# Designing a minibinder against a Bacteroidota glycosyltransferase

This site poses two chemical problems: a strand edge whose backbone needs hydrogen-bond partners, and a neighbouring helix that mixes oily side chains with polar ones. The target is a glycosyltransferase from Bacteroidota, possibly just one domain, and the binder has 66 residues. Every verdict on binding comes from a computed assessment of the interface, and the structures too are predicted, not measured.

Target sequence: MQHISDNIQFSVLMPVYNQASFIRRAIASLMMQTYPCFELIIINDGSTDCTEQFITDYLEDKRVAYIKNETNQGLGQALNRGIDAAKYPYIAYLPCV

Starting binder: MAVYFYFEKNGRLSAMAVPVPPGDPEAVERHYRTMREVYENRPDYKPISVEEDPNATPFTLPRRLQ

This is the structural model for those sequences.
């Protein structure tokens, strides 16, 4: 009986740069959704604070993909990496703020 | 408000939903520039249209793709 209420499959892009203060809340809010099949692609754009450490707490979840730029490349390049990696045609940009 | 950038990726319709704070034209302009850079770096991605929806949030995916 998976009719009209079929899970929406989409790719959530979360580009981040020095967002240690918000990253766990942002990820947890998405992961607490009772909704449907999605992937979360976190693009760490060369953070210099504790952002990466907090991301690693979530990498055991198979829905989470992690892309790291060694240095800050800017939002456009980070999103391009995320769009390229996205498995699904529905893409949501979820800013970490 | 959300802006939907519709484009073709790998021969299939895709949409990127981005949030726009009200009254922040720099945010809108930056999003257009960002997607232009994406398309320039990936000529196989073909832009189709852009739709602004004042009633949508970033978590409101377009229903016309379903």
């Amino acid at each position: 009986m998976q009719h009209i209420s079929d899970n929406i499959q989409f790719s959530v892009l979360m580009p981040v740069y020095n967002q240690a203060s918000f990253i766990r809340r942002a990820i947890a809010s998405l992961m607490m959704q009772t909704y449907p099949c999605f992937e979360l692609i976190i693009i760490n754009d060369g953070s210099t604070d504790c952002t990466e450490q907090f991301i690693t707490d979530y990498l055991e979840d198979k829905r989470v993909a992690y892309i790291k730029n060694e240095t800050n490349q800017g939002l456009g390049q980070a999103l391009n990496r995320g769009i390229d990696a996205a498995k699904y045609p529905y893409i949501a940009y979820l800013p970490c703020v | 408000m959300a802006v939907y950038f519709y484009f073709e990726k790998n021969g299939r319709l895709s949409a990127m939903a981005v949030p726009v704070p009200p009254g922040d034209p720099e945010a809108v302009e930056r999003h257009y520039r960002t997607m232009r850079e994406v398309y320039e770096n990936r000529p196989d991605y073909k832009p189709i249209s852009v739709e602004e929806d004042p009633n949508a949030t970033p978590f409101t995916l377009p229903r016309r793709l379903q």

Initially, the binder's second strand pairs through Ala15 and Ala17 with target Pro89, Ile91 and Tyr93. Binder Phe7, Met16, Met35, Val38 and Tyr45 surround Ile83 on the target helix, while Arg42 forms a salt bridge with target Asp84.

Each variant is built on, and compared with, the best design so far, the incumbent. Below, residues numbered up to 66 are the binder's unless marked as target; higher numbers are always the target's.

## 1. Positions 45 and 59

Leucine in place of Tyr45, with tyrosine in place of Phe59, leaves predicted binding about level. Leu45 still packs against Ile83, while Tyr59 trades Leu94 for target Phe10, Leu30 and Ala92. Phe7 loses Ile83. The starting design stays.

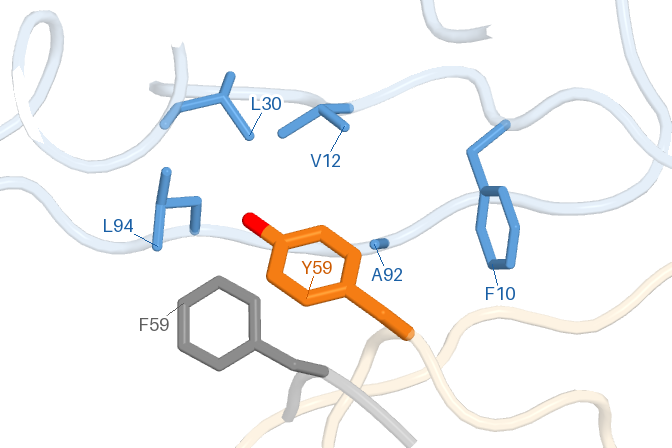
Tyrosine in place of Phe59 near target Phe10, Leu30, Ala92 and Leu94, with the old side chain gray, the new orange and target residues blue. The close-ups each come from a single predicted structure, whose polar contacts are dashed; the text counts only contacts that most of the models share.

## 2. Positions 15 and 45

Serine in place of Ala15 and phenylalanine in place of Tyr45 score level with the incumbent, which remains. Serine keeps the backbone bonds to Pro89 and Ile91, and phenylalanine still meets Ile83, suggesting the tyrosine hydroxyl adds little here.

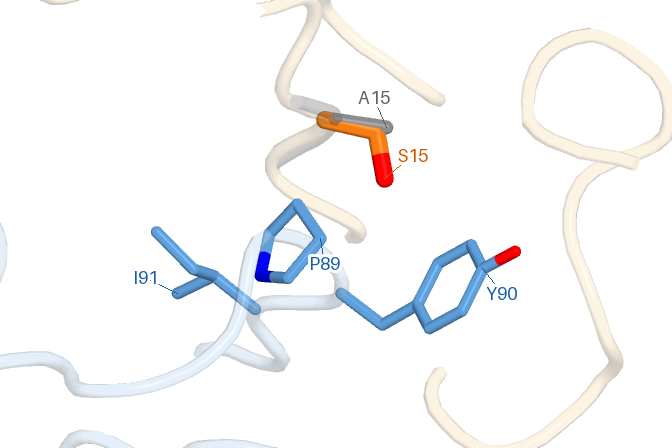
Serine in place of Ala15, with target Pro89, Tyr90 and Ile91.

## 3. Positions 45, 59 and 65

Histidine in place of Tyr45, asparagine in place of Phe59 and methionine in place of Leu65 make a poorer predicted binder. The pose shifts: His45 leaves Ile83, Asn59 only grazes target Phe10, and Met65 touches Tyr90 without leucine's backbone bond. Reduced hydrophobic cover may explain the loss. None is kept.

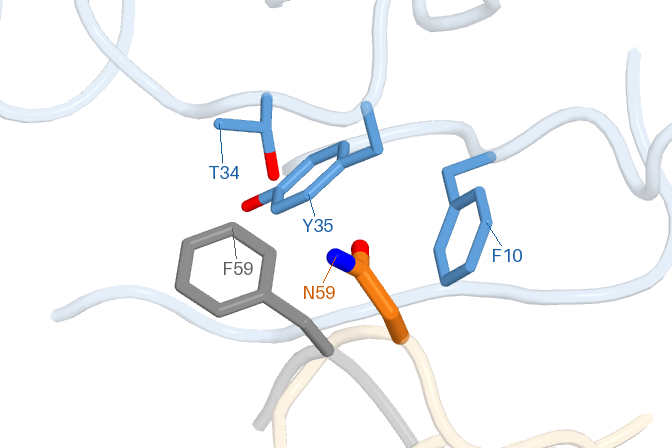
Asparagine in place of Phe59 near target Phe10, Thr34 and Tyr35, with the old binder laid onto the new pose.

## 4. Positions 9, 45 and 65

Aspartate in place of both Lys9 and Leu65, with phenylalanine in place of Tyr45, brings a large predicted loss and is discarded. No reliable pose emerges. Phe45 was tolerated earlier, so suspicion falls on the aspartates: one cannot replace lysine's hydrogen bonds to the Ile83 and Ala86 backbone, and the other puts charge where leucine covered Tyr90.

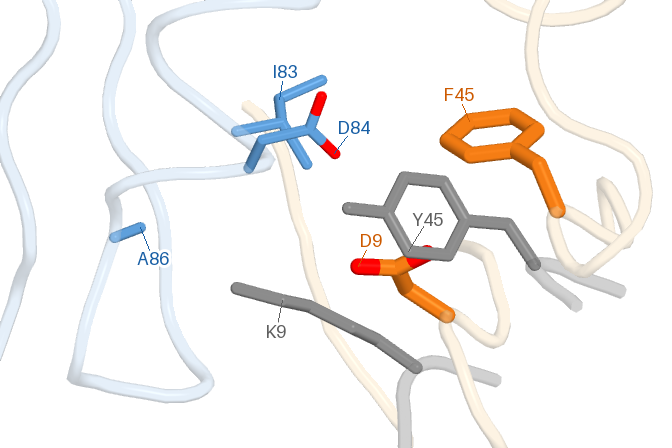
Aspartate in place of Lys9 and phenylalanine in place of Tyr45, with target Ile83, Asp84 and Ala86.

## 5. Positions 41 and 66

With tyrosine in place of Asn41 and alanine in place of Gln66, predicted binding hardly moves. Both original residues only brush the target. Tyr41 now rests on Asn80 and Tyr45 bonds to Asp84, but the incumbent holds.

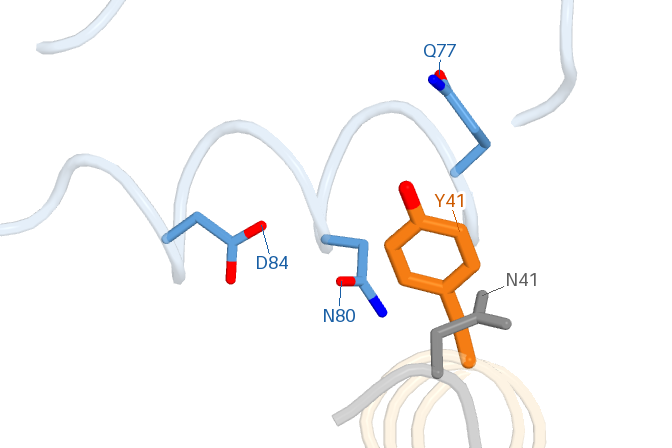
Tyrosine in place of Asn41, with target Gln77, Asn80 and Asp84.

## 6. Positions 4 and 61

Phenylalanine in place of Tyr4 and proline in place of Leu61 give a predicted gain, and both carry forward. Position 4 has no steady target contact either way. Pro61 keeps target Ile8 but gives up target Phe10 and Tyr90, while Leu65 gains Pro89 and Tyr45 bonds to the Asp84 backbone. Proline may stiffen the tail, though neither mutation is tested alone.

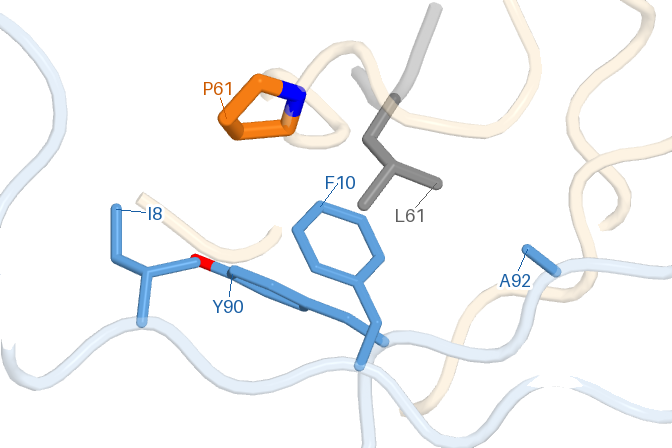
Proline in place of Leu61, with target Ile8, Phe10, Tyr90 and Ala92.

## 7. Positions 13 and 37

Aspartate in place of both Leu13 and Glu37 makes no clear difference to predicted binding and is not kept. Position 13 still only skims Pro89. The shorter Asp37 leaves Gly76, a contact that appears dispensable.

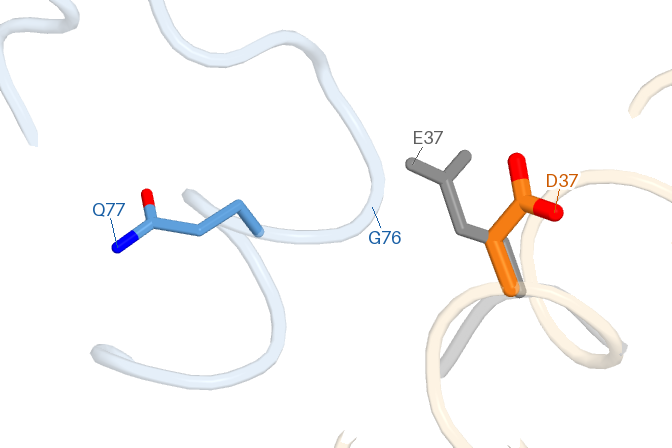
Aspartate in place of Glu37, with target Gly76 and Gln77.

## 8. Positions 18 and 38

Isoleucine in place of Val18 and methionine in place of Val38 are predicted to destabilize the complex sharply. Ile18 retains Tyr93, but Pro19 and His31 lose it; Met38 keeps Asn80 and trades Gly76 for Ile83. The larger side chains may disturb a snug fit. Both valines stay.

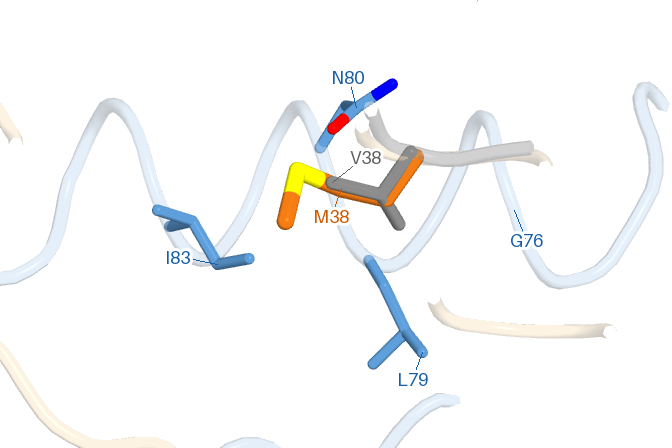
Methionine in place of Val38, with target Gly76, Leu79, Asn80 and Ile83.

## 9. Positions 7 and 37

The variant with tyrosine in place of Phe7 and proline in place of Glu37 scores far below the incumbent and is dropped. Tyr7 leaves Ile83, Pro37 leaves Gly76, and Lys9 loses both bonds to the target backbone. A hydroxyl may suit this oily spot poorly, and proline can distort a helix.

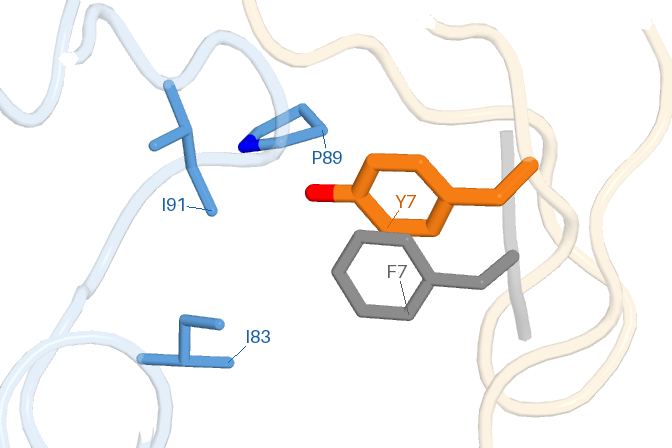
Tyrosine in place of Phe7, with target Ile83, Pro89 and Ile91.

## 10. Positions 7 and 42

Tyrosine in place of Phe7, now with isoleucine in place of Arg42, yields a large predicted loss. Tyr7 scarcely reaches Ile83, and Ile42 packs there but cannot pair with Asp84. Lys9 takes up that salt bridge while losing its bonds to the target backbone. Neither mutation survives.

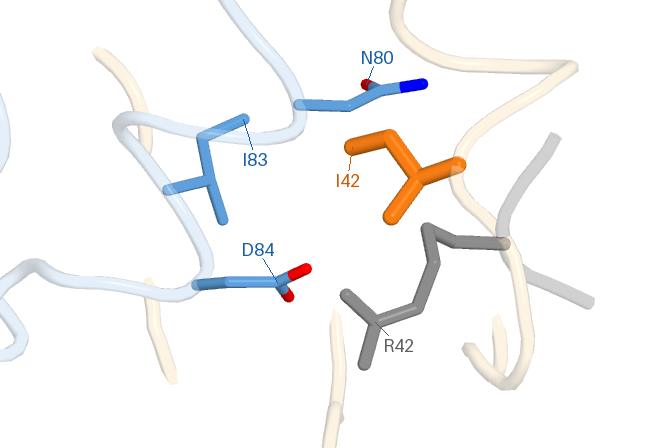
Isoleucine in place of Arg42, with target Asn80, Ile83 and Asp84.

## 11. Positions 14 and 45

Tyrosine in place of Ser14 and arginine in place of Tyr45 are predicted to strengthen binding, giving a new incumbent. Tyr14 extends serine's Pro89 contact to Ile91. Arg45 still lies against Ile83, while hydrogen-bonding to Asn80 and forming a salt bridge with Asp84. Its hydrocarbon stem and charged tip plausibly suit this mixed surface, although either mutation could supply the gain.

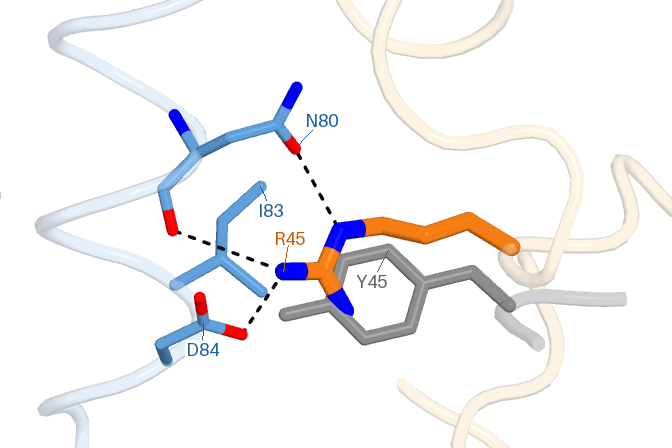
Arginine in place of Tyr45, with target Asn80, Ile83 and Asp84.

## 12. Positions 13, 17 and 37

Phenylalanine in place of Leu13, isoleucine in place of Ala17 and arginine in place of Glu37 make a much poorer predicted binder, which is set aside. It has no dependable pose. Isoleucine might crowd the strand pairing with Ile91 and Tyr93, but arginine also reverses the charge of a residue that bonded to Gly76, so the cause is unresolved.

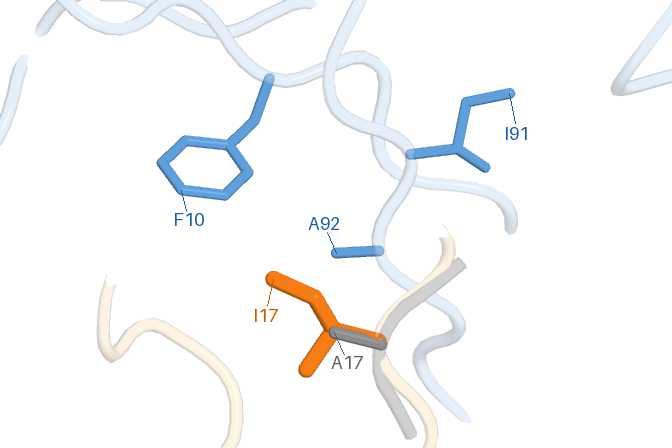
Isoleucine in place of Ala17, with target Phe10, Ile91 and Ala92.

## 13. Positions 14, 32 and 52

Tryptophan in place of Tyr14, lysine in place of Tyr32 and valine in place of Glu52 score above the incumbent and replace it. Trp14 adds Ala86 and Tyr88 to the Pro89 and Ile91 contacts, while Pro58 and Phe59 gain Ala92. Positions 32 and 52 have no steady target contact, so the broader ring is the likeliest contributor, though indirect effects remain possible.

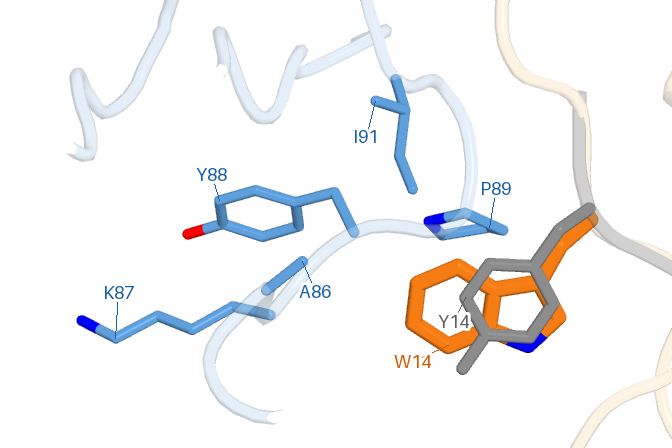
Tryptophan in place of Tyr14, with target Ala86, Tyr88, Pro89 and Ile91.

## 14. Positions 7 and 42

Tyrosine in place of both Phe7 and Arg42 is predicted to weaken binding greatly, and the incumbent stands. Tyr42 exchanges the Asp84 salt bridge for packing against Asn80. Tyr7 again slips from close contact with Ile83, and Trp14 loses Ala86.

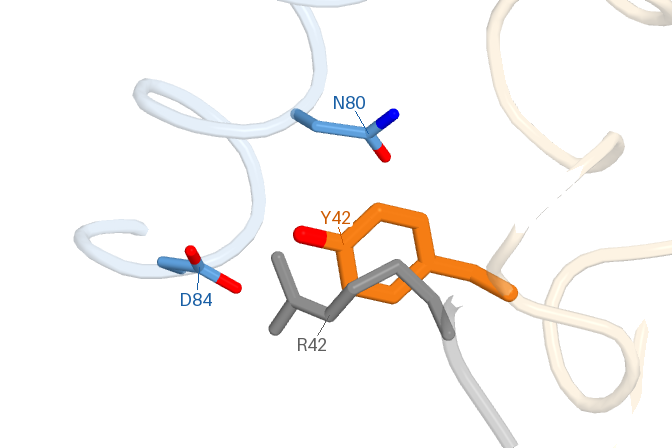
Tyrosine in place of Arg42, with target Asn80 and Asp84.

## 15. Positions 13, 15 and 42

Histidine in place of Leu13, isoleucine in place of Ala15 and tyrosine in place of Arg42 leave predicted binding essentially unchanged and are not adopted. His13 stays peripheral; Ile15 preserves the strand pairing and adds Tyr90. Tyr42 again forfeits the salt bridge, which points to Tyr7 as the previous variant's main liability, unless the other mutations compensate here.

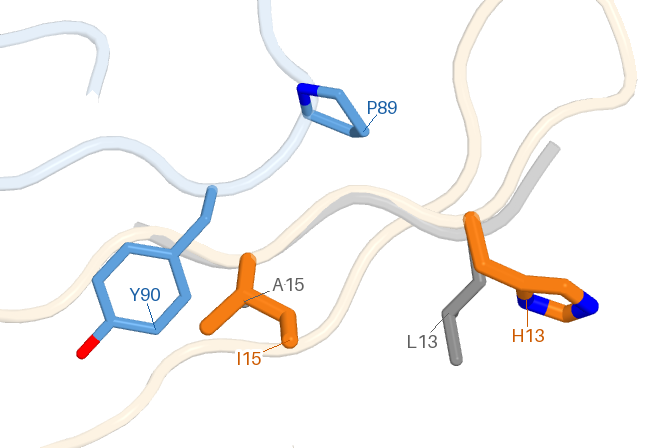
Isoleucine in place of Ala15 and histidine in place of Leu13, with target Pro89 and Tyr90.

## 16. Positions 16 and 45

A large predicted loss follows aspartate in place of Met16 with glutamine in place of Arg45, and neither is retained. No pose is trustworthy. Methionine lay among Ile83, Ile91 and Tyr93, where burying a charge is probably costly, and neutral glutamine cannot form the Asp84 salt bridge.

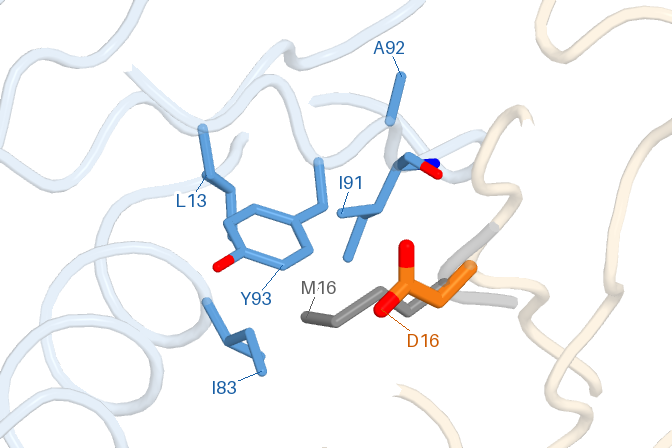
Aspartate in place of Met16, with target Leu13, Ile83, Ile91 and Tyr93.

## 17. Positions 9, 16 and 45

Tyrosine in place of Lys9, leucine in place of Met16 and asparagine in place of Arg45 score far below the incumbent, which stays. The pose is again uncertain. All three original residues touched Ile83. Branched leucine may fit less well than flexible methionine, but the bulkier Tyr9 or short, uncharged Asn45 could equally be responsible.

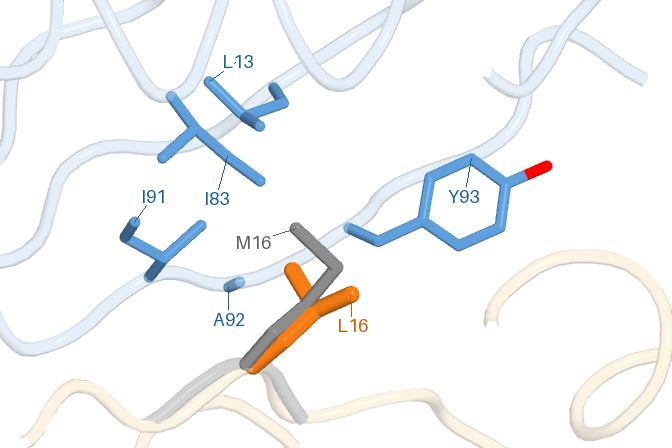
Leucine in place of Met16, with target Leu13, Ile83, Ile91 and Tyr93.

## The resulting design and the target's preferences

Variant 13 is the best overall, a far better predicted binder than the start, with a confidently modelled interface. It carries Phe4, Trp14, Lys32, Arg45, Val52 and Pro61.

Final binder: MAVFFYFEKNGRLWAMAVPVPPGDPEAVERHKRTMREVYENRPDRKPISVEVDPNATPFTPPRRLQ

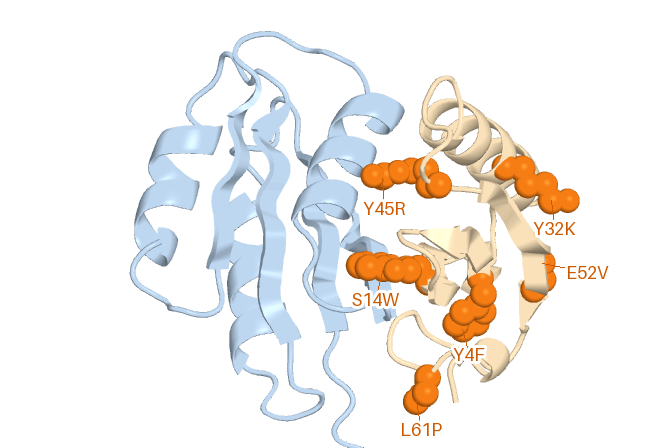
The final complex, with the target pale blue, the binder pale orange and side chains that differ from the start as orange spheres.

The predictions favor a strand paired through binder positions 15 and 17 with target Pro89, Ile91 and Tyr93, flanked by a large aromatic at 14 and methionine at 16. Position 15 accepts alanine, serine or isoleucine; alanine remains the safer choice at 17.

Against the target helix, they favor Phe7 and Lys9 beside Ile83, compact Val38, and arginine at 45 spanning Asn80, Ile83 and Asp84. Arg42 appears more replaceable. In the tail, they favor an aromatic at 59 on the hydrophobic patch around target Phe10 and Leu94, proline at 61, and leucine at 65 against Tyr90.

Tyrosine at 7 is the clearest thing to avoid, as every variant containing it brings a large predicted loss. Acidic residues at 9, 16 or 65, proline at 37 and extra bulk at 17, 18 or 38 also look unfavorable, though each is seen only alongside other mutations.